# Designing an antibody Fv against a spore coat protein U domain

The target is a spore coat protein U domain-containing protein from Ramlibacter sp.

Target sequence: MELRARNCLQVIAVSLALTGGLAQAAGNSSMAVSAVVVSKSNCKFSSGTMALNFGNVDPASTVDATASTSTGFTCNGSAPMATFFISAGDGLYSTGPGARRMQHATVVTEFMAYSLSLSPSSATVPKGSAQTLTVTGTIQPFQFQNVRAGTYQDTVVITLTP

Starting Fv, numbered sequentially along each chain: VH: QVQLLQSGAELVRPGASVTLSCKASGYVFTYHVLHWVKQTPVRGLDWIGAFAPISGRSASNQKVKGRAILTADKSSSTAYMELRSLTSEDSAVYYCTRDEDGIYPPVWGTGTTVTVSS VL: DVLMTQTPLSLPVSLGGQASISCRSSQSLRLSKGGYLLEWYLQKPGQSPKLLIYKGSNRFSGVPDRFSGSGSGTDFTLKISRVETEDLGVYYCFQSQYEPFTFGGGTKLEIK

Structure prediction before any mutation:
């Protein structure tokens, strides 16, 4: 019993060793987006939260930094088919519709722009059928290369509506 | 087009507090961070701190920690700096500035002169 | 705190001459792609400071091309290739890489 709980602590120690090596690289940044998922009426997500973690992003990279996460949901109702819509809010630090940014964890003045895509964003499916939402985040090179290194975070509300 | 209009000159006594205002126009107030900068003939320009209206977070120079309170009123697009426990060393011109994408302040306010005298 | 050392303190020039102002930081201001978080400002008498150069070498909108910024890591230079009367005033360098953000002490550009 007690030995199983200690395995979780060993996982933490392994994570610290990995971050120690990455901390020596100049300009590297760690980026994460959390999501609060909201279910309405006849539709329900299987989880109340999602996490989109880009990990460490090498500022010398010339390719997009991408991250993906998925969760299940179902929609019910009286009809044999259920229609749903899924939307993502603009996050905590947006500069307009769809203009999402993460804020630097310690530097008040620093933000990093990023984008999200949802798959699917709407559909009509048999009621009660198992569905999967995939959320994909993207940070383009010019977005992560022109900002201060460090940890960036945002929170987005994802709403499932019948 | 972007303007930062600052409040008028202040004459205050040592030990008192003063609140300086900075009215922003020409942009969406919550999209940019505002900074405060002090200027004296001896020390030149000194960064006081910054306030991000979108998050309500602030940072300040350790030299003024605990004395400088940075706030804003989003409905009036106005930033404020309250400076407490004034001494003659606080006599200066104070600027508010707006950053651009968190990197540099291209827009400067008109400045407010504060004179602390007994 | 990052110390910004600016030289000279006073720089007399002839109209039409060239000016060179130095700024040195106590820590590297390098961005990940070789840029750096260093700005140059000009303050004319009775006015607020105005941005000339951002991220070390980029001229701000409306700034004449006789102004140029250069440097690397900790050593930065502002050059003015042909000084005009509108260029007179006090020049400041500024770093925004590390809090607290810091200015250089200023260089007064004045007529010989």
């Amino acid at each position: 019993m007690e030995l199983r709980a200690r395995n979780c602590l060993q996982v933490i120690a392994v994570s610290l060793a990995l971050t120690g090596g990455l901390a020596q690289a100049a300009g590297n940044s760690s980026m994460a987006v959390s999501a609060v998922v909201v279910s309405k009426s006849n539709c329900k997500f299987s989880s109340g939260t999602m996490a989109l973690n880009f990990g460490n992003v090498d500022p010398a990279s010339t390719v997009d930094a991408t991250a993906s996460t998925s969760t299940g949901f179902t929609c019910n109702g009286s009809a044999p088919m259920a229609t749903f819509f899924i939307s993502a809010g603009d996050g905590l630090y947006s500069t307009g519709p769809g203009a999402r940014r993460m804020q630097h964890a310690t530097v008040v003045t620093e933000f990093m722009a990023y984008s999200l895509s949802l798959s699917p964003s709407s559909a009509t499916v048999p009621k009660g059928s198992a569905q999967t939402l995939t959320v994909t985040g993207t940070i383009q090179p010019f977005q992560f290369q022109n900002v201060r290194a460090g940890t960036y975070q945002d929170t987005v509300v994802i709403t499932l509506t019948p | 087009q972007v303007q930062l209009l600052q409040s008028g000159a202040e004459l205050v006594r040592p030990g008192a507090s003063v609140t300086l205002s900075c009215k922003a126009s020409g942009y969406v107030f919550t999209y940019h961070v505002l900074h405060w900068v002090k200027q004296t003939p001896v020390r030149g320009l000194d960064w006081i701190g910054a306030f991000a209206p979108i998050s309500g977070r602030s940072a300040s120079n350790q030299k003024v920690k605990g004395r400088a309170i940075l706030t804003a009123d989003k409905s009036s697009s106005t930033a404020y700096m309250e400076l407490r426990s004034l001494t003659s060393e606080d006599s200066a011109v104070y600027y508010c500035t707006r950053d651009e994408d968190g990197i540099y302040p291209p827009v400067w306010g008109t400045g407010t002169t504060v004179t602390v005298s007994s | 705190d990052v110390l910004m050392t600016q030289t000279p303190l006073s720089l007399p020039v002839s109209l039409g001459g060239q000016a060179s102002i130095s700024c040195r930081s106590s820590q590297s201001l390098r961005l990940s792609k070789g840029g750096y978080l260093l700005e140059w400002y000009l303050q004319k008498p009775g006015q607020s400071p105005k941005l000339l150069i951002y991220k070390g070498s980029n001229r701000f909108s409306g700034v004449p091309d006789r102004f140029s910024g250069s440097g690397s890591g900790t050593d930065f230079t502002l050059k003015i290739s042909r000084v005009e009367t509108e260029d007179l005033g006090v020049y400041y360098c500024f770093q925004s890489q590390y809090e607290p953000f810091t200015f250089g002490g200023g260089t007064k550009l004045e007529i010989k």

All structures and binding outcomes here are computed predictions, with no measured affinities behind them.

## CDR-H2 and the light-chain loops

Design 1 introduces VH Arg57Thr and VL Lys33Glu into the starting Fv, the initial reference. VH Arg57 hydrogen-bonds to target Gln103 and the backbone of His104 and Ala105, and lies against Val108; VL Lys33 rests on target Gln145. If both replacements are made, binding is likely to be poorer. No reliable complex emerges. Threonine probably lacks the reach for arginine's bonds, although the VL charge reversal may also matter.

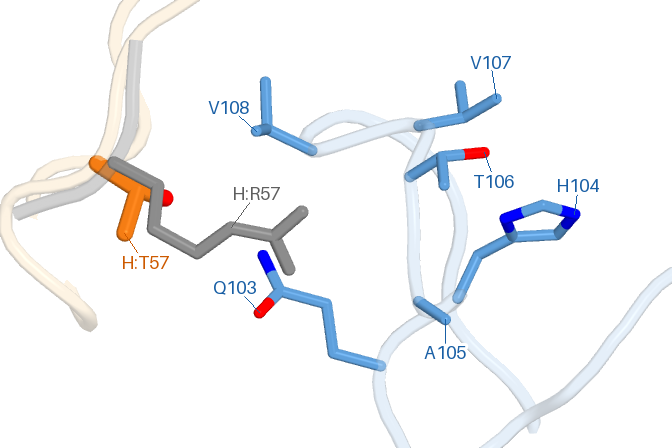
VH Arg57Thr beside target Gln103 to Val108, with the old side chain gray, the new one orange and the target blue. Dashes in these pictures mark polar contacts in a single prediction; the text goes by what most predictions agree on, which may be fewer bonds.

Design 2 combines VH Ala52Met, where alanine grazes target Gln103 and Val108, with VL Glu99Arg, where glutamate skims target Thr106 to Val108. Together they give a compromised predicted affinity. The binding geometry is uncertain, but either longer side chain could crowd this target loop.

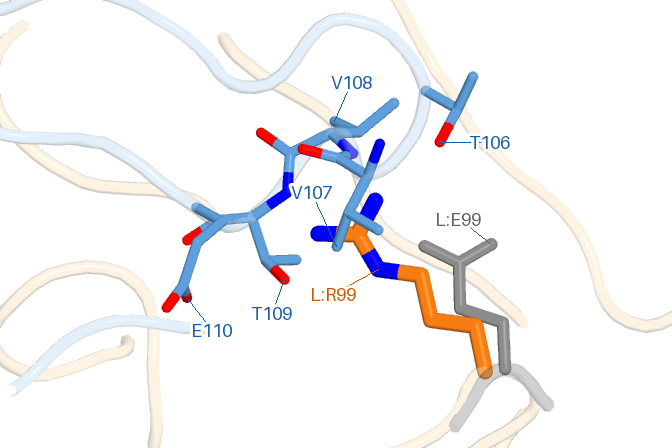
VL Glu99Arg, overlaid on the reference pose, near target Thr106 to Glu110.

Design 3 carries VH Ile54Asn and VL Ser32Asp. The isoleucine sits against target Tyr93 and Phe111, and the serine against target Pro59. In this variant the modelled interaction is weakened, and the Fv cannot be placed with confidence. Asparagine plausibly suits the aromatic patch less well than isoleucine, though the new aspartate could share the blame.

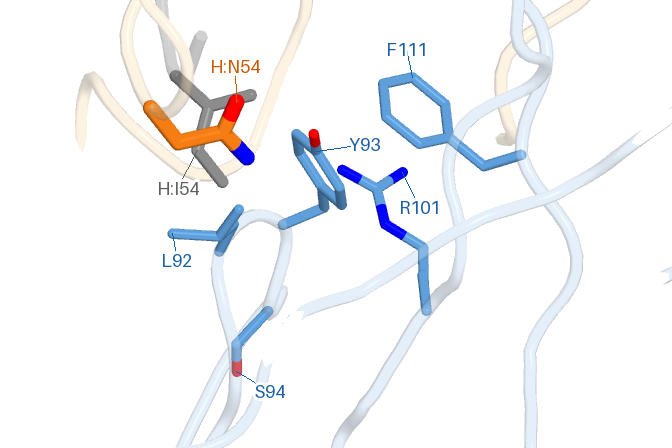
VH Ile54Asn near target Tyr93, Arg101 and Phe111.

Design 4 pairs VL Glu99Trp with VL Phe101Tyr in CDR-L3. The glutamate lies at the edge of target Thr106 to Val108, and the phenylalanine just reaches target Thr109. The change is predicted to hurt binding. With no dependable pose, the contacts cannot say why, but tryptophan adds much more bulk than tyrosine's hydroxyl does.

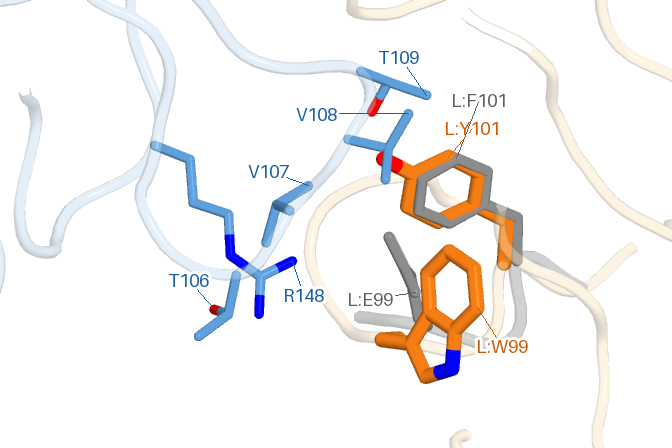
VL Glu99Trp and Phe101Tyr, overlaid on the reference pose, near target Thr106 to Thr109 and Arg148.

Design 5 makes VH Asp99Asn and VL Gln97Glu. The aspartate brushes target Thr109, while the glutamine's backbone hydrogen-bonds to target Arg148. The predicted effect is unfavorable. No trustworthy structure explains it, but placing an acid near an arginine evidently does not guarantee a gain.

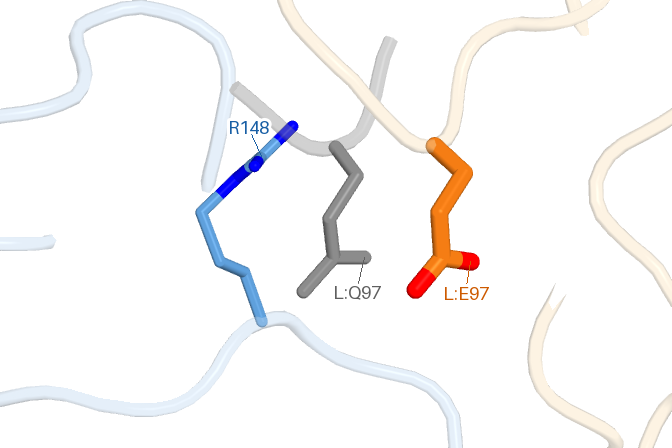
VL Gln97Glu beside target Arg148.

Design 6 tests VL Gly35Ile and VL Gln97Met. The glycine has no persistent contact, and the glutamine makes the backbone bond to target Arg148. With these replacements, binding is likely to be better. VL Met97 keeps that bond, which needs no particular side chain, and VL Ile35 grazes target Asn146. Nearby, VL Leu31 now packs against target Val147 and Arg148, and VL Ser32 hydrogen-bonds to Asn146. The pair may settle CDR-L1 against the target, though neither can be credited alone. This becomes the reference.

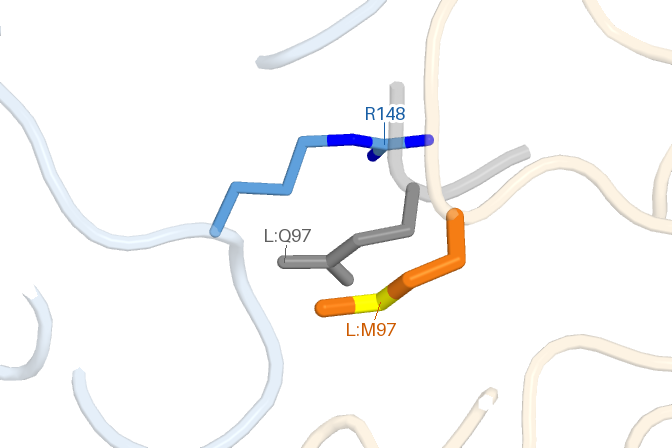
VL Gln97Met beside target Arg148.

Design 7 introduces VH Ser55His and VL Leu31Ile. The serine touches target Tyr93 and hydrogen-bonds to Gln103; the leucine lies along target Asn146 to Arg148. The pair severely compromises predicted affinity, leaving no credible pose. Histidine may be too large for the serine's niche, and isoleucine, branching closer to the backbone, may fit less well than leucine.

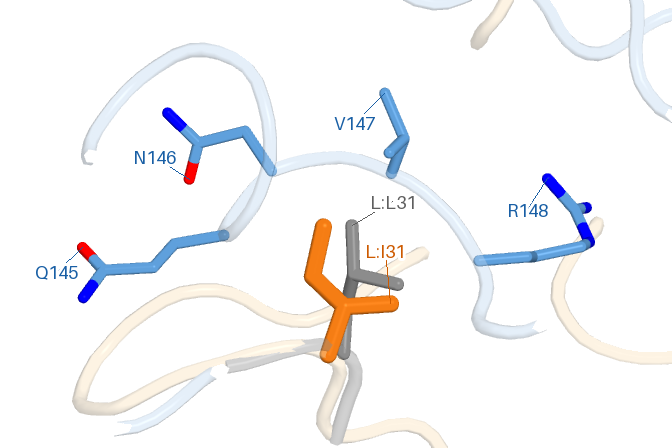
VL Leu31Ile, overlaid on the reference pose, near target Gln145 to Arg148.

Design 8 combines VH Arg57Gln with VH Ser58Glu. The arginine bonds to target Gln103, His104 and Ala105, whereas the serine only skims target Val108. In this variant the computed interaction is weakened. VH Gln57 retains the Gln103 bond and Val108 contact but loses the backbone bonds, and VH Glu58 remains peripheral. VL Ser32 also loses its bond to target Asn146. As with threonine, the likely shortfall is arginine's long, multiply donating side chain.

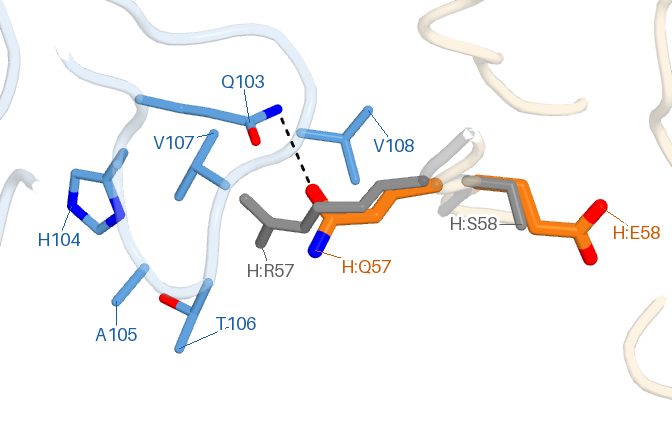
VH Arg57Gln and Ser58Glu beside target Gln103 to Val108.

## CDR-H1, CDR-H3 and CDR-L1

Design 9 carries VH Tyr31Asn and VL Leu37Ser. The tyrosine rests on target Thr95, and the leucine brushes target Arg148. The change is predicted to help binding, and both replacements enter the reference. VH Asn31 keeps the Thr95 contact and adds a hydrogen bond to its backbone, while VL Ser37 makes no lasting contact. VL Ser32 trades its bond to target Asn146 for packing against Gln145, and VH Ala59 loses its packing on target Val108. A small amide plausibly suits the exposed loop backbone, but its contribution is not isolated.

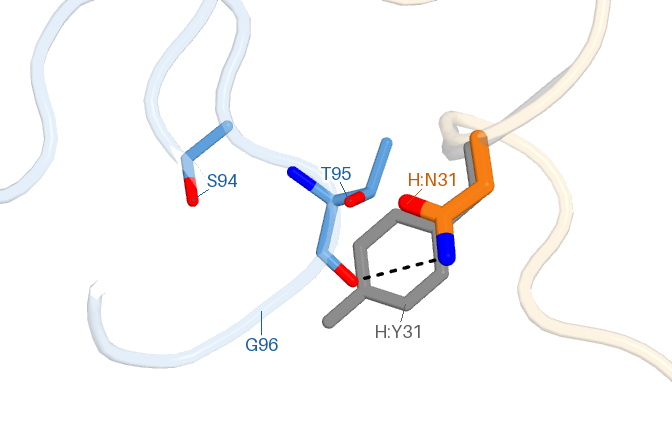
VH Tyr31Asn beside target Ser94, Thr95 and Gly96.

Design 10 makes one replacement, VH Ile103Pro, at a CDR-H3 position with no consistent target contact. The predicted effect is favorable, and the proline is carried forward. It packs against target Thr109. Its ring restricts the backbone and may hold the loop in a shape that meets the threonine.

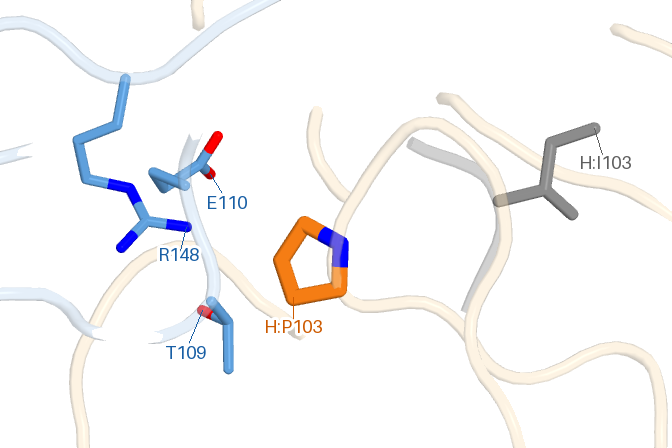
VH Ile103Pro near target Thr109, Glu110 and Arg148, with the earlier binder overlaid on the new pose.

Design 11 tests VL Leu31Tyr and VL Ser32Val. In the current reference, the leucine lies against target Arg148, and the serine touches target Gln145 and hydrogen-bonds to its backbone. If both are replaced, binding is likely to be much poorer. VL Tyr31 spreads across target Gln145 to Arg148 and bonds to the Val147 backbone, but VL Val32, lacking a hydroxyl, only grazes Gln145. VL Ile35 loses its packing on Gln145, and VL Lys55 its bond to target Asn146. One residue's new contacts seem to come at its neighbors' expense.

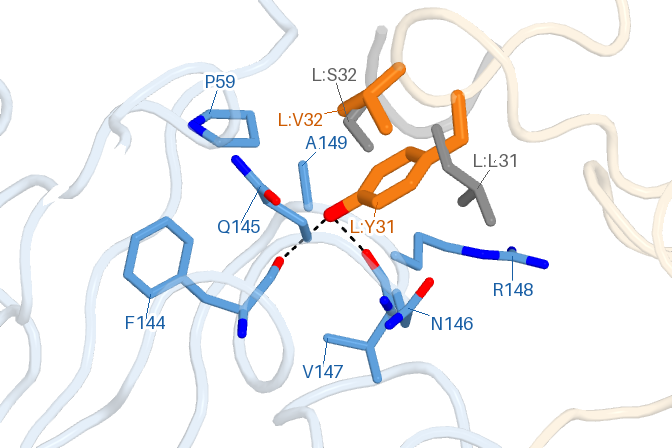
VL Leu31Tyr and Ser32Val near target Pro59 and Phe144 to Ala149.

Design 12 pairs VH Thr30Leu with VL Leu31Ile. The threonine just reaches target Arg101, and the leucine rests on target Arg148. Together they lower the predicted affinity. VH Leu30 finds no stable contact, and VL Ile31 packs against target Asn146 and Val147 in place of Arg148. Leucine's shape may be what suits this site, although it is never replaced on its own.

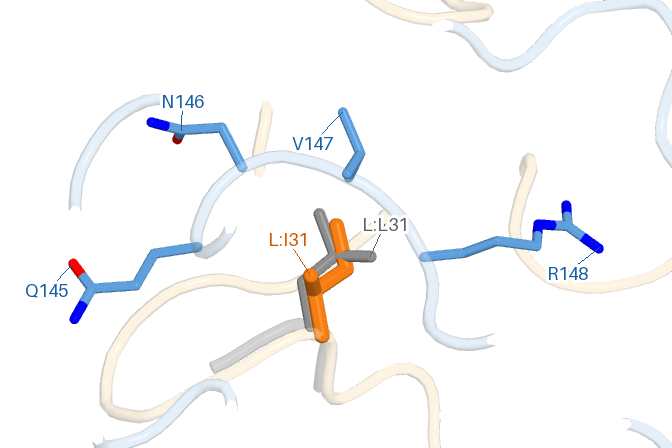
VL Leu31Ile beside target Gln145 to Arg148.

## CDR-L2, CDR-L3 and the heavy-chain margins

Design 13 introduces VL Lys55Asn and VL Glu99Trp. The lysine hydrogen-bonds to both the side chain and backbone of target Asn146, while the glutamate skims target Val107 to Thr109. The modelled interaction is greatly weakened. The Fv adopts a different pose, with VL Asn55 bonding to target Ser117 and Ser119 and VL Trp99 against target Phe142. These contacts probably reflect displacement, caused by losing lysine's reach, adding tryptophan's bulk, or both.

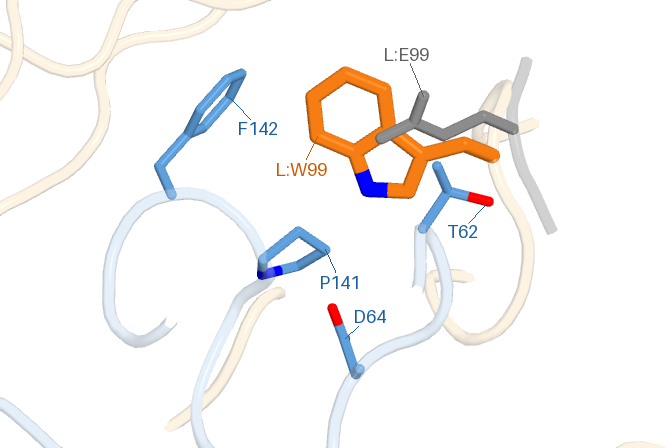
VL Glu99Trp near target Thr62, Asp64, Pro141 and Phe142, with the earlier binder overlaid on the new pose.

Design 14 combines VH Ala52Ser and VL Phe101Tyr. The alanine brushes target Gln103 and Val108, and the phenylalanine brushes target Thr109 and Arg148. The change is expected to help binding, and this becomes the reference. VL Tyr101 hydrogen-bonds to Thr109, while VH Ser52 keeps its light contacts and adds one with target Phe111. The new bond is a plausible source of the gain, which suggests that tryptophan was the liability in design 4, although the backgrounds differ.

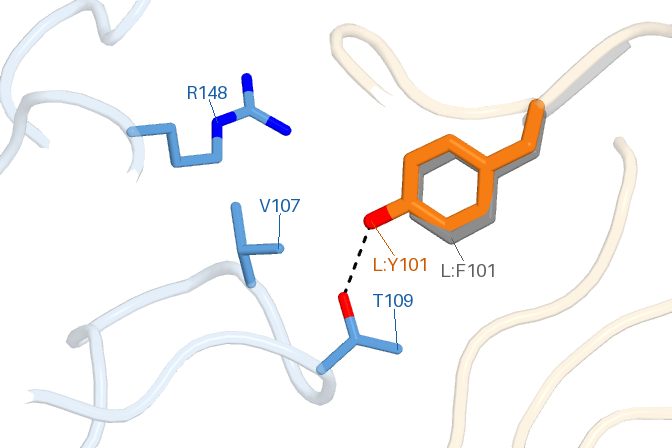
VL Phe101Tyr near target Val107, Thr109 and Arg148.

Design 15 carries VH Val28Thr and VH Ser58Ala. The valine has no regular target contact, and the serine grazes target Val108. The pair has essentially no effect on predicted binding, so the reference stands. VH Thr28 stays clear and VH Ala58 still grazes Val108, consistent with marginal positions tolerating modest changes.

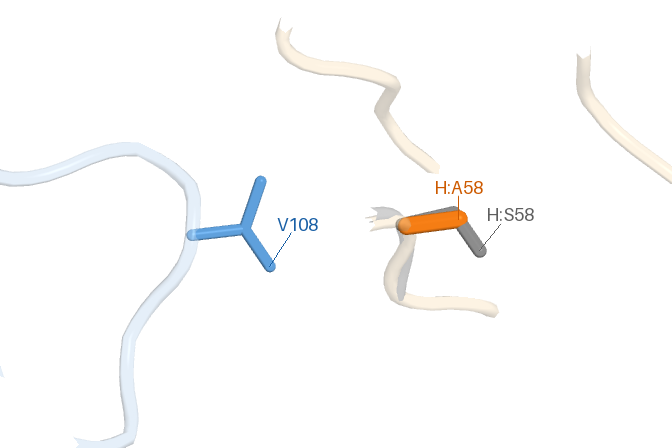
VH Ser58Ala beside target Val108.

## What the target asks of a binder

The best Fv is design 14, carrying VH Tyr31Asn, Ala52Ser and Ile103Pro with VL Gly35Ile, Leu37Ser, Gln97Met and Phe101Tyr. It is predicted to bind far better than the starting Fv, with moderate confidence in the modelled interface.

Final sequences: VH: QVQLLQSGAELVRPGASVTLSCKASGYVFTNHVLHWVKQTPVRGLDWIGAFSPISGRSASNQKVKGRAILTADKSSSTAYMELRSLTSEDSAVYYCTRDEDGPYPPVWGTGTTVTVSS VL: DVLMTQTPLSLPVSLGGQASISCRSSQSLRLSKGIYSLEWYLQKPGQSPKLLIYKGSNRFSGVPDRFSGSGSGTDFTLKISRVETEDLGVYYCFQSMYEPYTFGGGTKLEIK

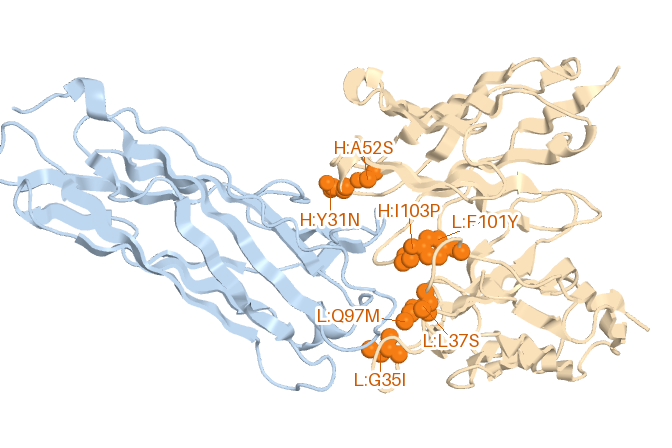
The final complex, with the target pale blue, the Fv pale orange and the replaced side chains as orange spheres.

In the heavy chain, the predictions favor a hydrophobic VH Ile54 against target Tyr93 and Phe111, a small polar VH Ser55 beside Gln103, and a long VH Arg57 that reaches the backbone of target His104 and Ala105. VH Asn31 supplies an amide for the backbone of target Thr95. Target Thr109 is best served by compact packing from VH Val33 and Pro103, with a hydrogen bond from VL Tyr101.

Along target Gln145 to Arg148, they favor a cooperating set of light-chain residues: aliphatic Leu31 and Ile35 for packing, Ser32 and Lys55 for hydrogen bonds, and uncharged Met97, whose backbone meets the target arginine.

They weigh against shortening VH Arg57 or VL Lys55, placing large side chains at VH 52, VH 55 or VL 99, making VH 54 polar, adding acids at VL 32, 33 or 97, and reshaping VL Leu31 or Ser32. Each caution rests on paired replacements and so remains provisional. Overall, the predictions favor additions that complement the existing contacts without displacing them.